Engineer: Which surface of the target does this minibinder cover? The target is a thioesterase domain-containing protein: MTNHDDDEFPLNPPAGYQPSTTRGPYTSHNGPFFHQVTRDGFRHGVRIQKRHCNSRGITHGGMLMSFADGLLGTAVFRKTKTVALTARMNADFLSSARPGEWLEGTARVTKATKSVAFCEAELFVGERAVLKATGVFKIMARHKIPDAEA

The starting binder has 93 residues: MTHEEKKAVMRKYLEQNYSEPLAYLGIDVEDTVDESKKNGDTEEELQAKIKKTIKTMTEVLLTYFSLQGVEVNKELYRVIFDVLKDLVDEKLS

Predicted complex (target, then binder):
């Protein structure tokens, strides 16, 4: 369990967001993160704290990329119902996200085959675009148990 | 432990650790029901589609467990599947 006692900004997720209680130890340590899930799409969100920032006081580029990776992976899971692993990401860093801001984003699959998914994500604060990313994901075969249906 | 006790432990674990995938399962089941109504499926056809949806998520969760080093087997499959079945039944009731 990570200690976030030094966080300066209340989380205050916008209406419709729920806490993402689990997305693994990296996400738990660097969270808390939030999500909205609907039939039409999804969003992830986070309240930027000082601990998310680089020495210049803006959100670390690596933090932005890790947030985008989570969005891309979620989109692939939702579209394909598979476990998939990041093979490649490209990102355009368009503007800064600063402490106290609500960073959010979404993603979609642009093309999926049996073994590979291509996807894109965008991160934003309000109407300000922060990052755009593309990703390539390797789709893993699902773990099957022979004769489990008996 | 009895099967029901294993299910209770697994259900709590999944709700605590996989809440977002469980939300997607719920949506996928709703979509399955809606498509079934549009297609005029029989109850038997609907139940088969729901079972397939649950099976798919069970297999995804087994894959996550395997990546974490957990030994996966028929017993684990059955416990997970039965937990997801209960969650789906509750949602549709």
């Amino acid at each position: 369990m990570t200690n976030h006692d030094d966080d300066e900004f209340p989380l205050n997720p916008p209406a419709g967001y729920q806490p993402s209680t689990t997305r693994g130890p990296y996400t738990s340590h660097n969270g808390p993160f939030f999500h909205q899930v609907t039939r039409d799409g999804f969003r992830h969100g986070v309240r930027i704290q000082k601990r998310h920032c680089n020495s210049r006081g803006i959100t670390h580029g690596g933090m932005l990329m890790s947030f985008a990776d989570g969005l891309l992976g979620t989109a692939v899971f939702r579209k394909t119902k598979t476990v998939a692993l990041t093979a490649r990401m490209n990102a355009d860093f368009l503007s800064s996200a600063r402490p106290g801001e609500w960073l959010e984003g979404t993603a979609r699959v642009t093309k999926a085959t049996k073994s590979v998914a291509f996807c894109e994500a965008e991160l934003f604060v309000g109407e300000r675009a922060v990052l755009k990313a593309t990703g390539v994901f390797k789709i893993m075969a699902r773990h099957k148990i022979p004769d489990a249906e008996a | 432990m009895t099967h029901e006790e294993k299910k209770a432990v697994m259900r709590k674990y999944l709700e605590q650790n996989y809440s977002e995938p469980l939300a997607y399962l719920g949506i996928d089941v709703e979509d399955t029901v809606d498509e079934s109504k549009k297609n005029g499926d029989t109850e038997e056809e609907l139940q088969a589609k729901i079972k397939k949806t649950i099976k798919t998520m069970t297999e995804v969760l087994l894959t996550y467990f395997s990546l974490q080093g957990v030994e996966v087997n028929k017993e684990l499959y059955r416990v997970i599947f039965d937990v997801l079945k209960d969650l789906v039944d509750e949602k549709l009731s």

Analyst: It covers a target helix bearing Phe77 and Arg78, strands bearing His35, Val37 and His44, and loops around Thr21, Arg39, Lys81 and Met140 to Ala148. All structures and binding outcomes here are predictions, with no measurements behind them. Each trial is compared with the parent sequence, the best design up to that point.

Engineer: What does changing binder tyrosine 77 to phenylalanine do?

Analyst: Tyr77, in helix 4, rests against target Ile145 and Ala148. Predicted binding is about the same, so the parent sequence stays. Phenylalanine keeps both contacts, suggesting that the hydroxyl adds little.

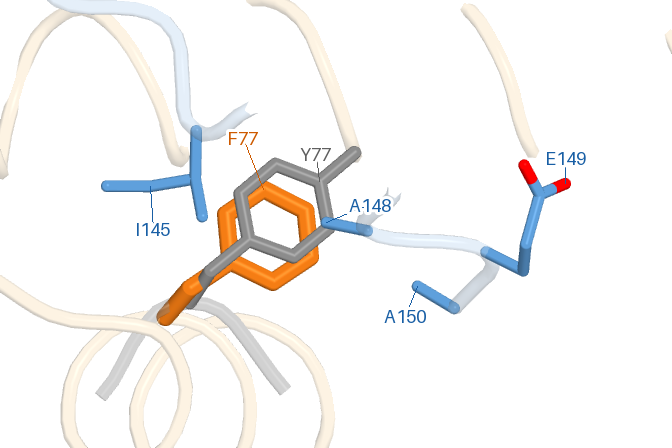
Tyrosine 77 to phenylalanine near target Ile145 and Ala148, with the old side chain gray, the new one orange and target residues blue. These views use one predicted model apiece and draw its polar contacts as dashes; the text goes by what most predictions agree on, which may be fewer bonds.

Engineer: What about asparagine 17 to lysine, threonine 56 to tryptophan and glutamate 59 to aspartate?

Analyst: Asn17 grazes target Thr22, Thr56 touches target Lys81 and Arg142, and Glu59 forms salt bridges with target Arg142 and Lys144. Predicted binding hardly moves, and none is kept. Lys17 meets target Thr22 and Arg23, and Trp56 meets target Phe77 and Lys81, but the shorter Asp59 loses both bridges. Gains and losses may cancel.

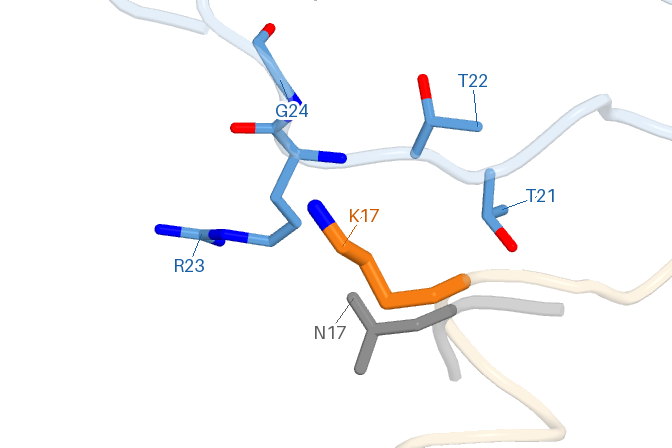
Asparagine 17 to lysine, with target Thr22 and Arg23.

Engineer: And glutamate 20 to threonine?

Analyst: Glu20, in helix 2, lies against target His35 and His44 and hydrogen-bonds to the latter. Predicted binding is weaker, so the edit is dropped. Thr20 finds no steady partner, probably because its short, branched side chain cannot reach the histidines.

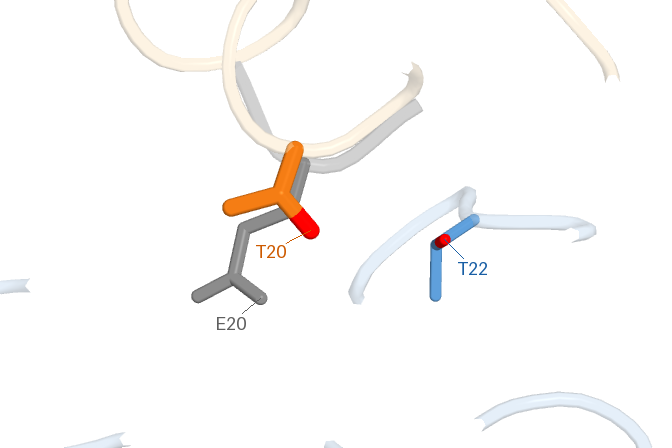
Glutamate 20 to threonine near target Thr22, with the old binder laid onto the new pose.

Engineer: How do tyrosine 13 to arginine, glutamate 30 to leucine and leucine 61 to phenylalanine fare?

Analyst: Only Glu30 has a steady target contact, a salt bridge to Arg39. Predicted binding is stronger, and all three enter the parent sequence. Leu30 only brushes that arginine, while Arg13 and Phe61 make no lasting target contact. The contacts don't explain the gain, and no single edit can take credit.

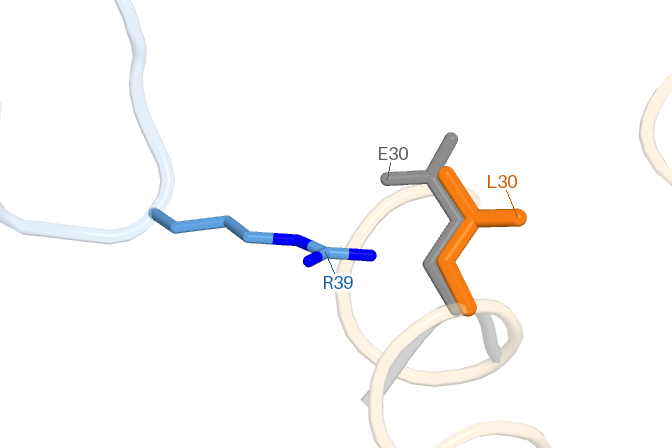
Glutamate 30 to leucine, with target Arg39.

Engineer: What follows from aspartate 34 to tryptophan with valine 72 to histidine?

Analyst: Asp34 forms a salt bridge with target Arg39, and Val72, in a loop, touches target His143. Predicted binding is far weaker, and both are discarded. Trp34 loses the bridge, while His72 still touches target His143. Losing the charge pair may contribute, as may lost contacts with target Arg142 and Ala148.

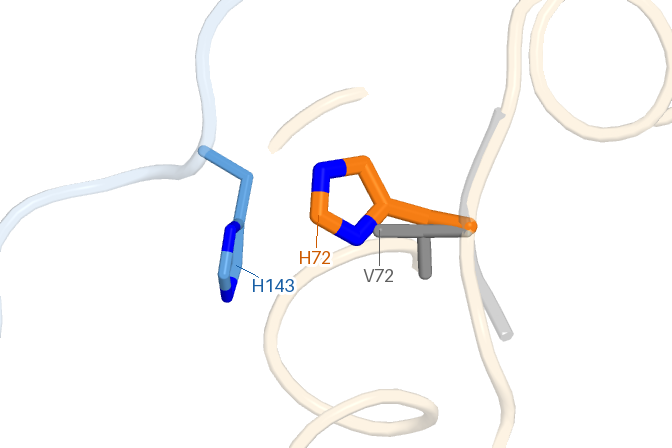
Valine 72 to histidine, with target His143.

Engineer: What about glutamate 20 to aspartate?

Analyst: Glu20 reaches target His35 and His44. The edit weakens predicted binding and is not kept. Asp20 has the same charge but only skims both histidines, so being one methylene shorter seems to matter.

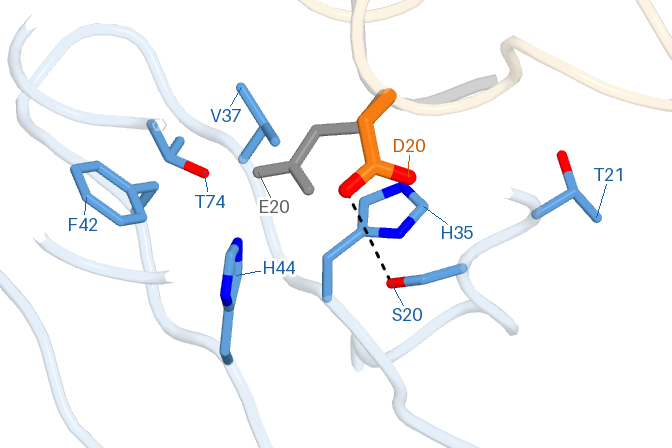
Glutamate 20 to aspartate, with target His35 and His44.

Engineer: And serine 19 to tyrosine with aspartate 34 to tryptophan?

Analyst: Ser19 hydrogen-bonds to target Thr21 through both side chain and backbone, and Asp34 pairs with target Arg39. Predicted binding comes out weaker, leaving the parent sequence in place. Those bonds disappear, and binder Glu20 no longer nestles against the target histidines. Tyrosine may be too bulky here, though either edit could be responsible.

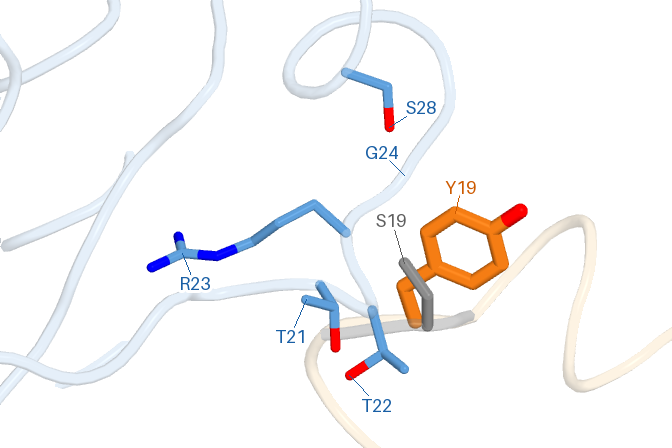
Serine 19 to tyrosine near target Thr21 and Thr22, with the old binder laid onto the new pose.

Engineer: What happens with asparagine 17 to glutamine, tyrosine 24 to lysine and lysine 51 to methionine?

Analyst: Asn17 brushes the target's Thr21 loop, Tyr24 lies across target Val37, Thr74, Phe77 and Arg78, and Lys51 hydrogen-bonds to the backbone of target Ala150. This trial gives weaker predicted binding and is set aside. Gln17 and Met51 lack steady target contacts. Lys24 keeps target Phe77 and Arg78 but sits near target Lys81, so charge repulsion is one plausible cost.

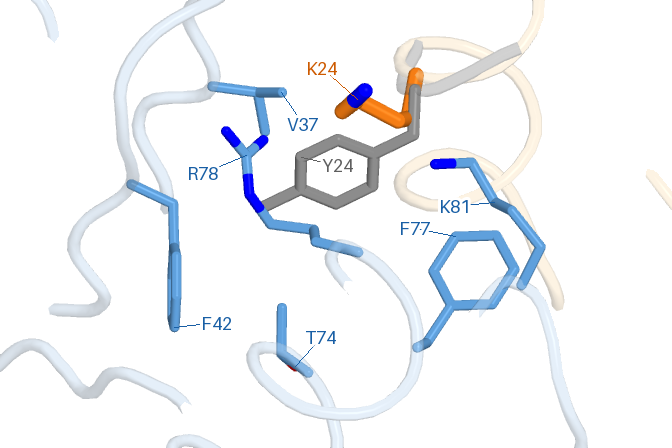
Tyrosine 24 to lysine, with target Phe77, Arg78 and Lys81.

Engineer: How about glutamine 16 to histidine with asparagine 17 to threonine?

Analyst: In helix 1, Gln16 bonds through its backbone to target Thr21, and Asn17 lightly touches the same loop. Predicted binding is essentially unchanged, and neither is adopted. His16 keeps the bond, which needs no particular side chain. Thr17 meets target Arg23, perhaps offsetting the backbone hydrogen bonds lost between binder Ser19 and target Thr21.

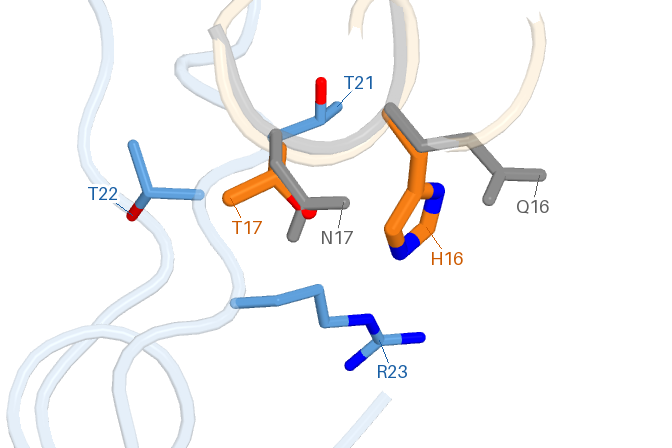
Glutamine 16 to histidine and asparagine 17 to threonine, with target Thr21, Thr22 and Arg23.

Engineer: And proline 21 to methionine?

Analyst: Pro21, in helix 2, sits against target Phe77. Predicted binding becomes stronger, and Met21 joins the parent sequence. Its partner is the same. A flexible, sulfur-bearing side chain may fit the aromatic ring better, or removing proline may ease the helix geometry.

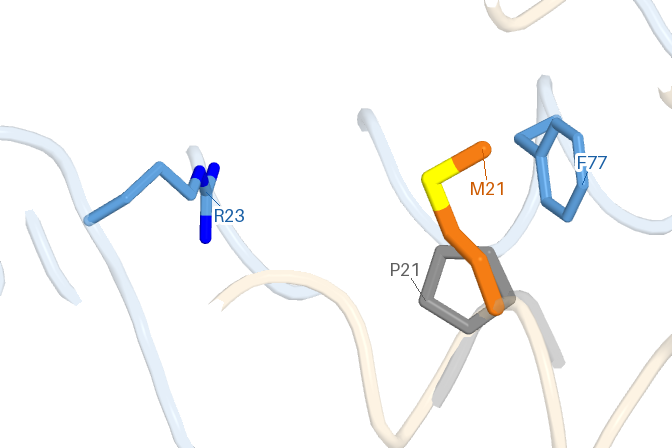
Proline 21 to methionine, with target Arg23 and Phe77.

Engineer: What does glutamine 16 to asparagine do?

Analyst: Gln16 has that backbone bond to target Thr21. Predicted binding stays about level, so glutamine remains. Asn16 only grazes target Thr21 and Thr22, which suggests the bond is dispensable.

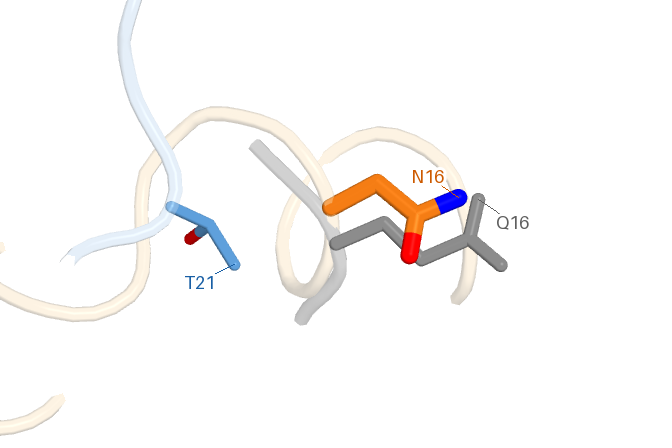
Glutamine 16 to asparagine, with target Thr21.

Engineer: What about leucine 30 to glutamate with threonine 56 to glutamine?

Analyst: Leu30 brushes target Arg39, and Thr56, in helix 3, leans on target Arg142. Together the edits make predicted binding weaker, and both are dropped. Glu30 regains its salt bridge, but Gln56 scarcely reaches target Arg142, and binder Val60 loses it. Looser packing there may outweigh the bridge, or glutamate may simply suit position 30 less well.

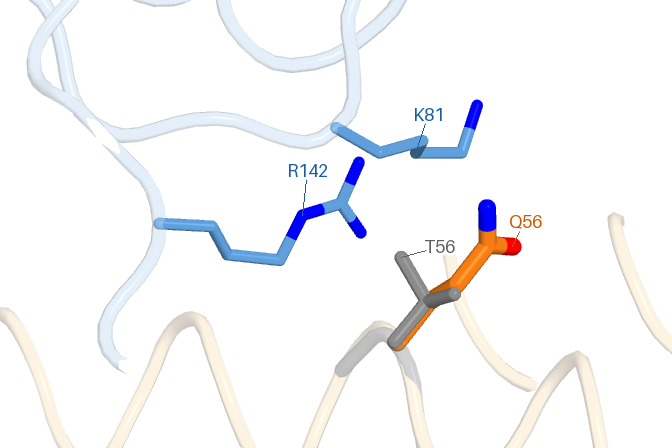
Threonine 56 to glutamine, with target Lys81 and Arg142.

Engineer: And leucine 30 to glutamine, glutamate 59 to aspartate and lysine 74 to alanine?

Analyst: Leu30 skims target Arg39, Glu59 lies along target Arg142 to Lys144 with a salt bridge to the arginine, and Lys74 touches target Ile145. Predicted binding is weaker, so none carries forward. Gln30 remains peripheral, Asp59 keeps the bridge without the packing, and Ala74 hardly reaches the isoleucine. The shorter side chains probably cover this loop less well, though their effects aren't separated.

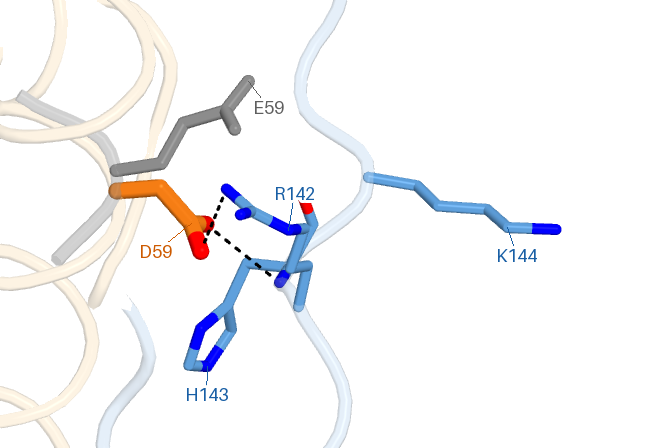
Glutamate 59 to aspartate, with target Arg142, His143 and Lys144.

Engineer: How do tyrosine 24 to valine and serine 66 to alanine fare?

Analyst: Tyr24 spans target Val37, Thr74, Phe77 and Arg78, while Ser66 touches and hydrogen-bonds to target His143. The pair gives stronger predicted binding and enters the parent sequence. Val24 keeps only target Phe77 and Arg78, and Ala66 touches the histidine without the bond. Binder Glu20 and Ala23 now meet target Val37, so removing the ring may let helix 2 settle closer, but neither edit is tested alone.

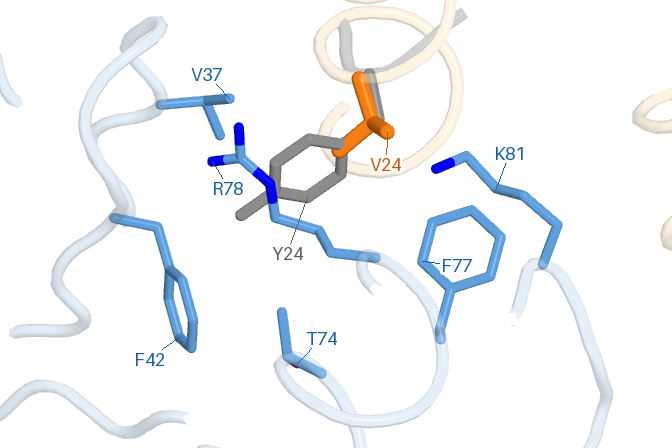
Tyrosine 24 to valine, with target Val37, Thr74, Phe77 and Arg78.

Engineer: What about tyrosine 64 to isoleucine?

Analyst: Tyr64, in helix 3, rests on target Val83. Predicted binding is much the same, and tyrosine stays. Ile64 keeps the contact, so nonpolar bulk seems sufficient.

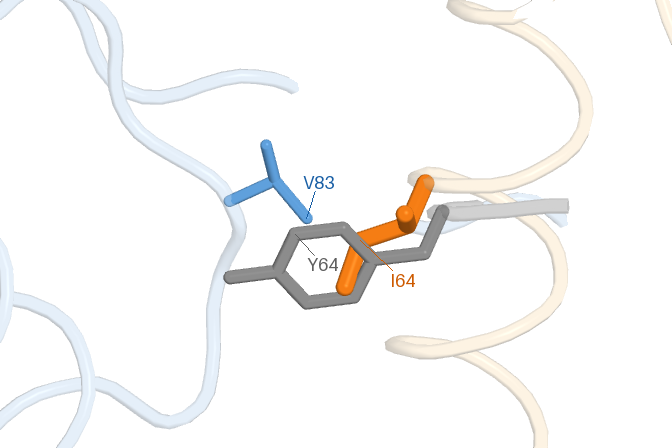
Tyrosine 64 to isoleucine, with target Val83.

Engineer: And serine 19 to alanine with glutamate 20 to leucine?

Analyst: Ser19 hydrogen-bonds to target Thr21, while Glu20 bonds to target His44 and also touches His35 and Val37. Predicted binding weakens, and neither is kept. Ala19 makes only glancing contacts, and Leu20 lies against target His35 and Thr74. Nonpolar contact apparently cannot replace the lost hydrogen bonds.

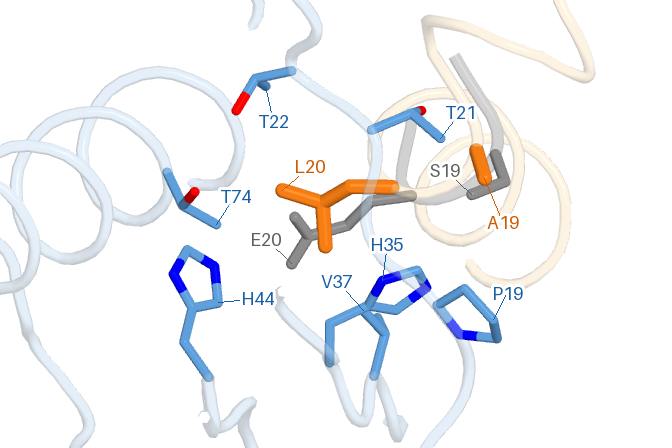
Serine 19 to alanine and glutamate 20 to leucine, with target Thr21, His35, His44 and Thr74.

Engineer: Which design is best overall?

Analyst: The one carrying Arg13, Met21, Val24, Leu30, Phe61 and Ala66. Its predicted binding is far stronger than the starting binder's, and its interface is modelled with confidence: MTHEEKKAVMRKRLEQNYSEMLAVLGIDVLDTVDESKKNGDTEEELQAKIKKTIKTMTEVFLTYFALQGVEVNKELYRVIFDVLKDLVDEKLS

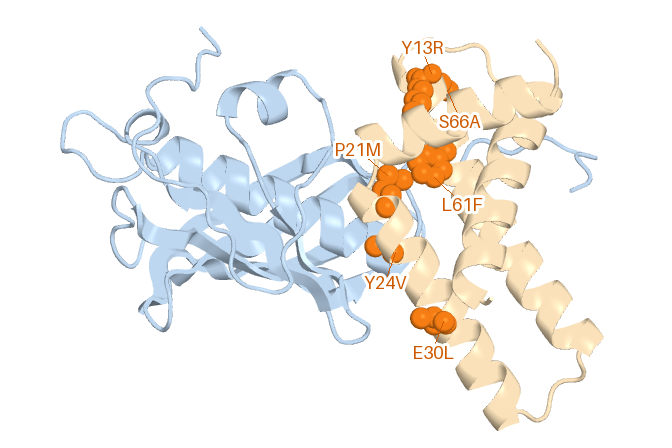
The whole final complex, with the target pale blue, the binder pale orange and side chains that differ from the start as orange spheres.

Engineer: What does this target want from a binder?

Analyst: The predictions favor a small hydrogen-bonding serine at binder position 19, facing target Thr21, and a glutamate at 20, long enough to reach target His35 and His44. Single edits support the glutamate, while the case for serine rests on combined ones. Against target Phe77, they favor nonpolar side chains: methionine at 21 and valine at 24, the latter tested only alongside alanine at 66.

In the best model, binder Asp28 pairs with target Lys81, and binder Asp31 and Asp34 pair with target Arg39. Binder Thr56, Glu59 and Val60 surround target Arg142 with packing and a complementary charge. Binder positions 16, 64 and 77 tolerate the substitutions tried.

The predictions argue against shortening Glu20. More tentatively, they disfavor bulky aromatics at binder positions 19 and 34, a positive charge at 24, and reduced packing along the target's Arg142 to Ile145 loop.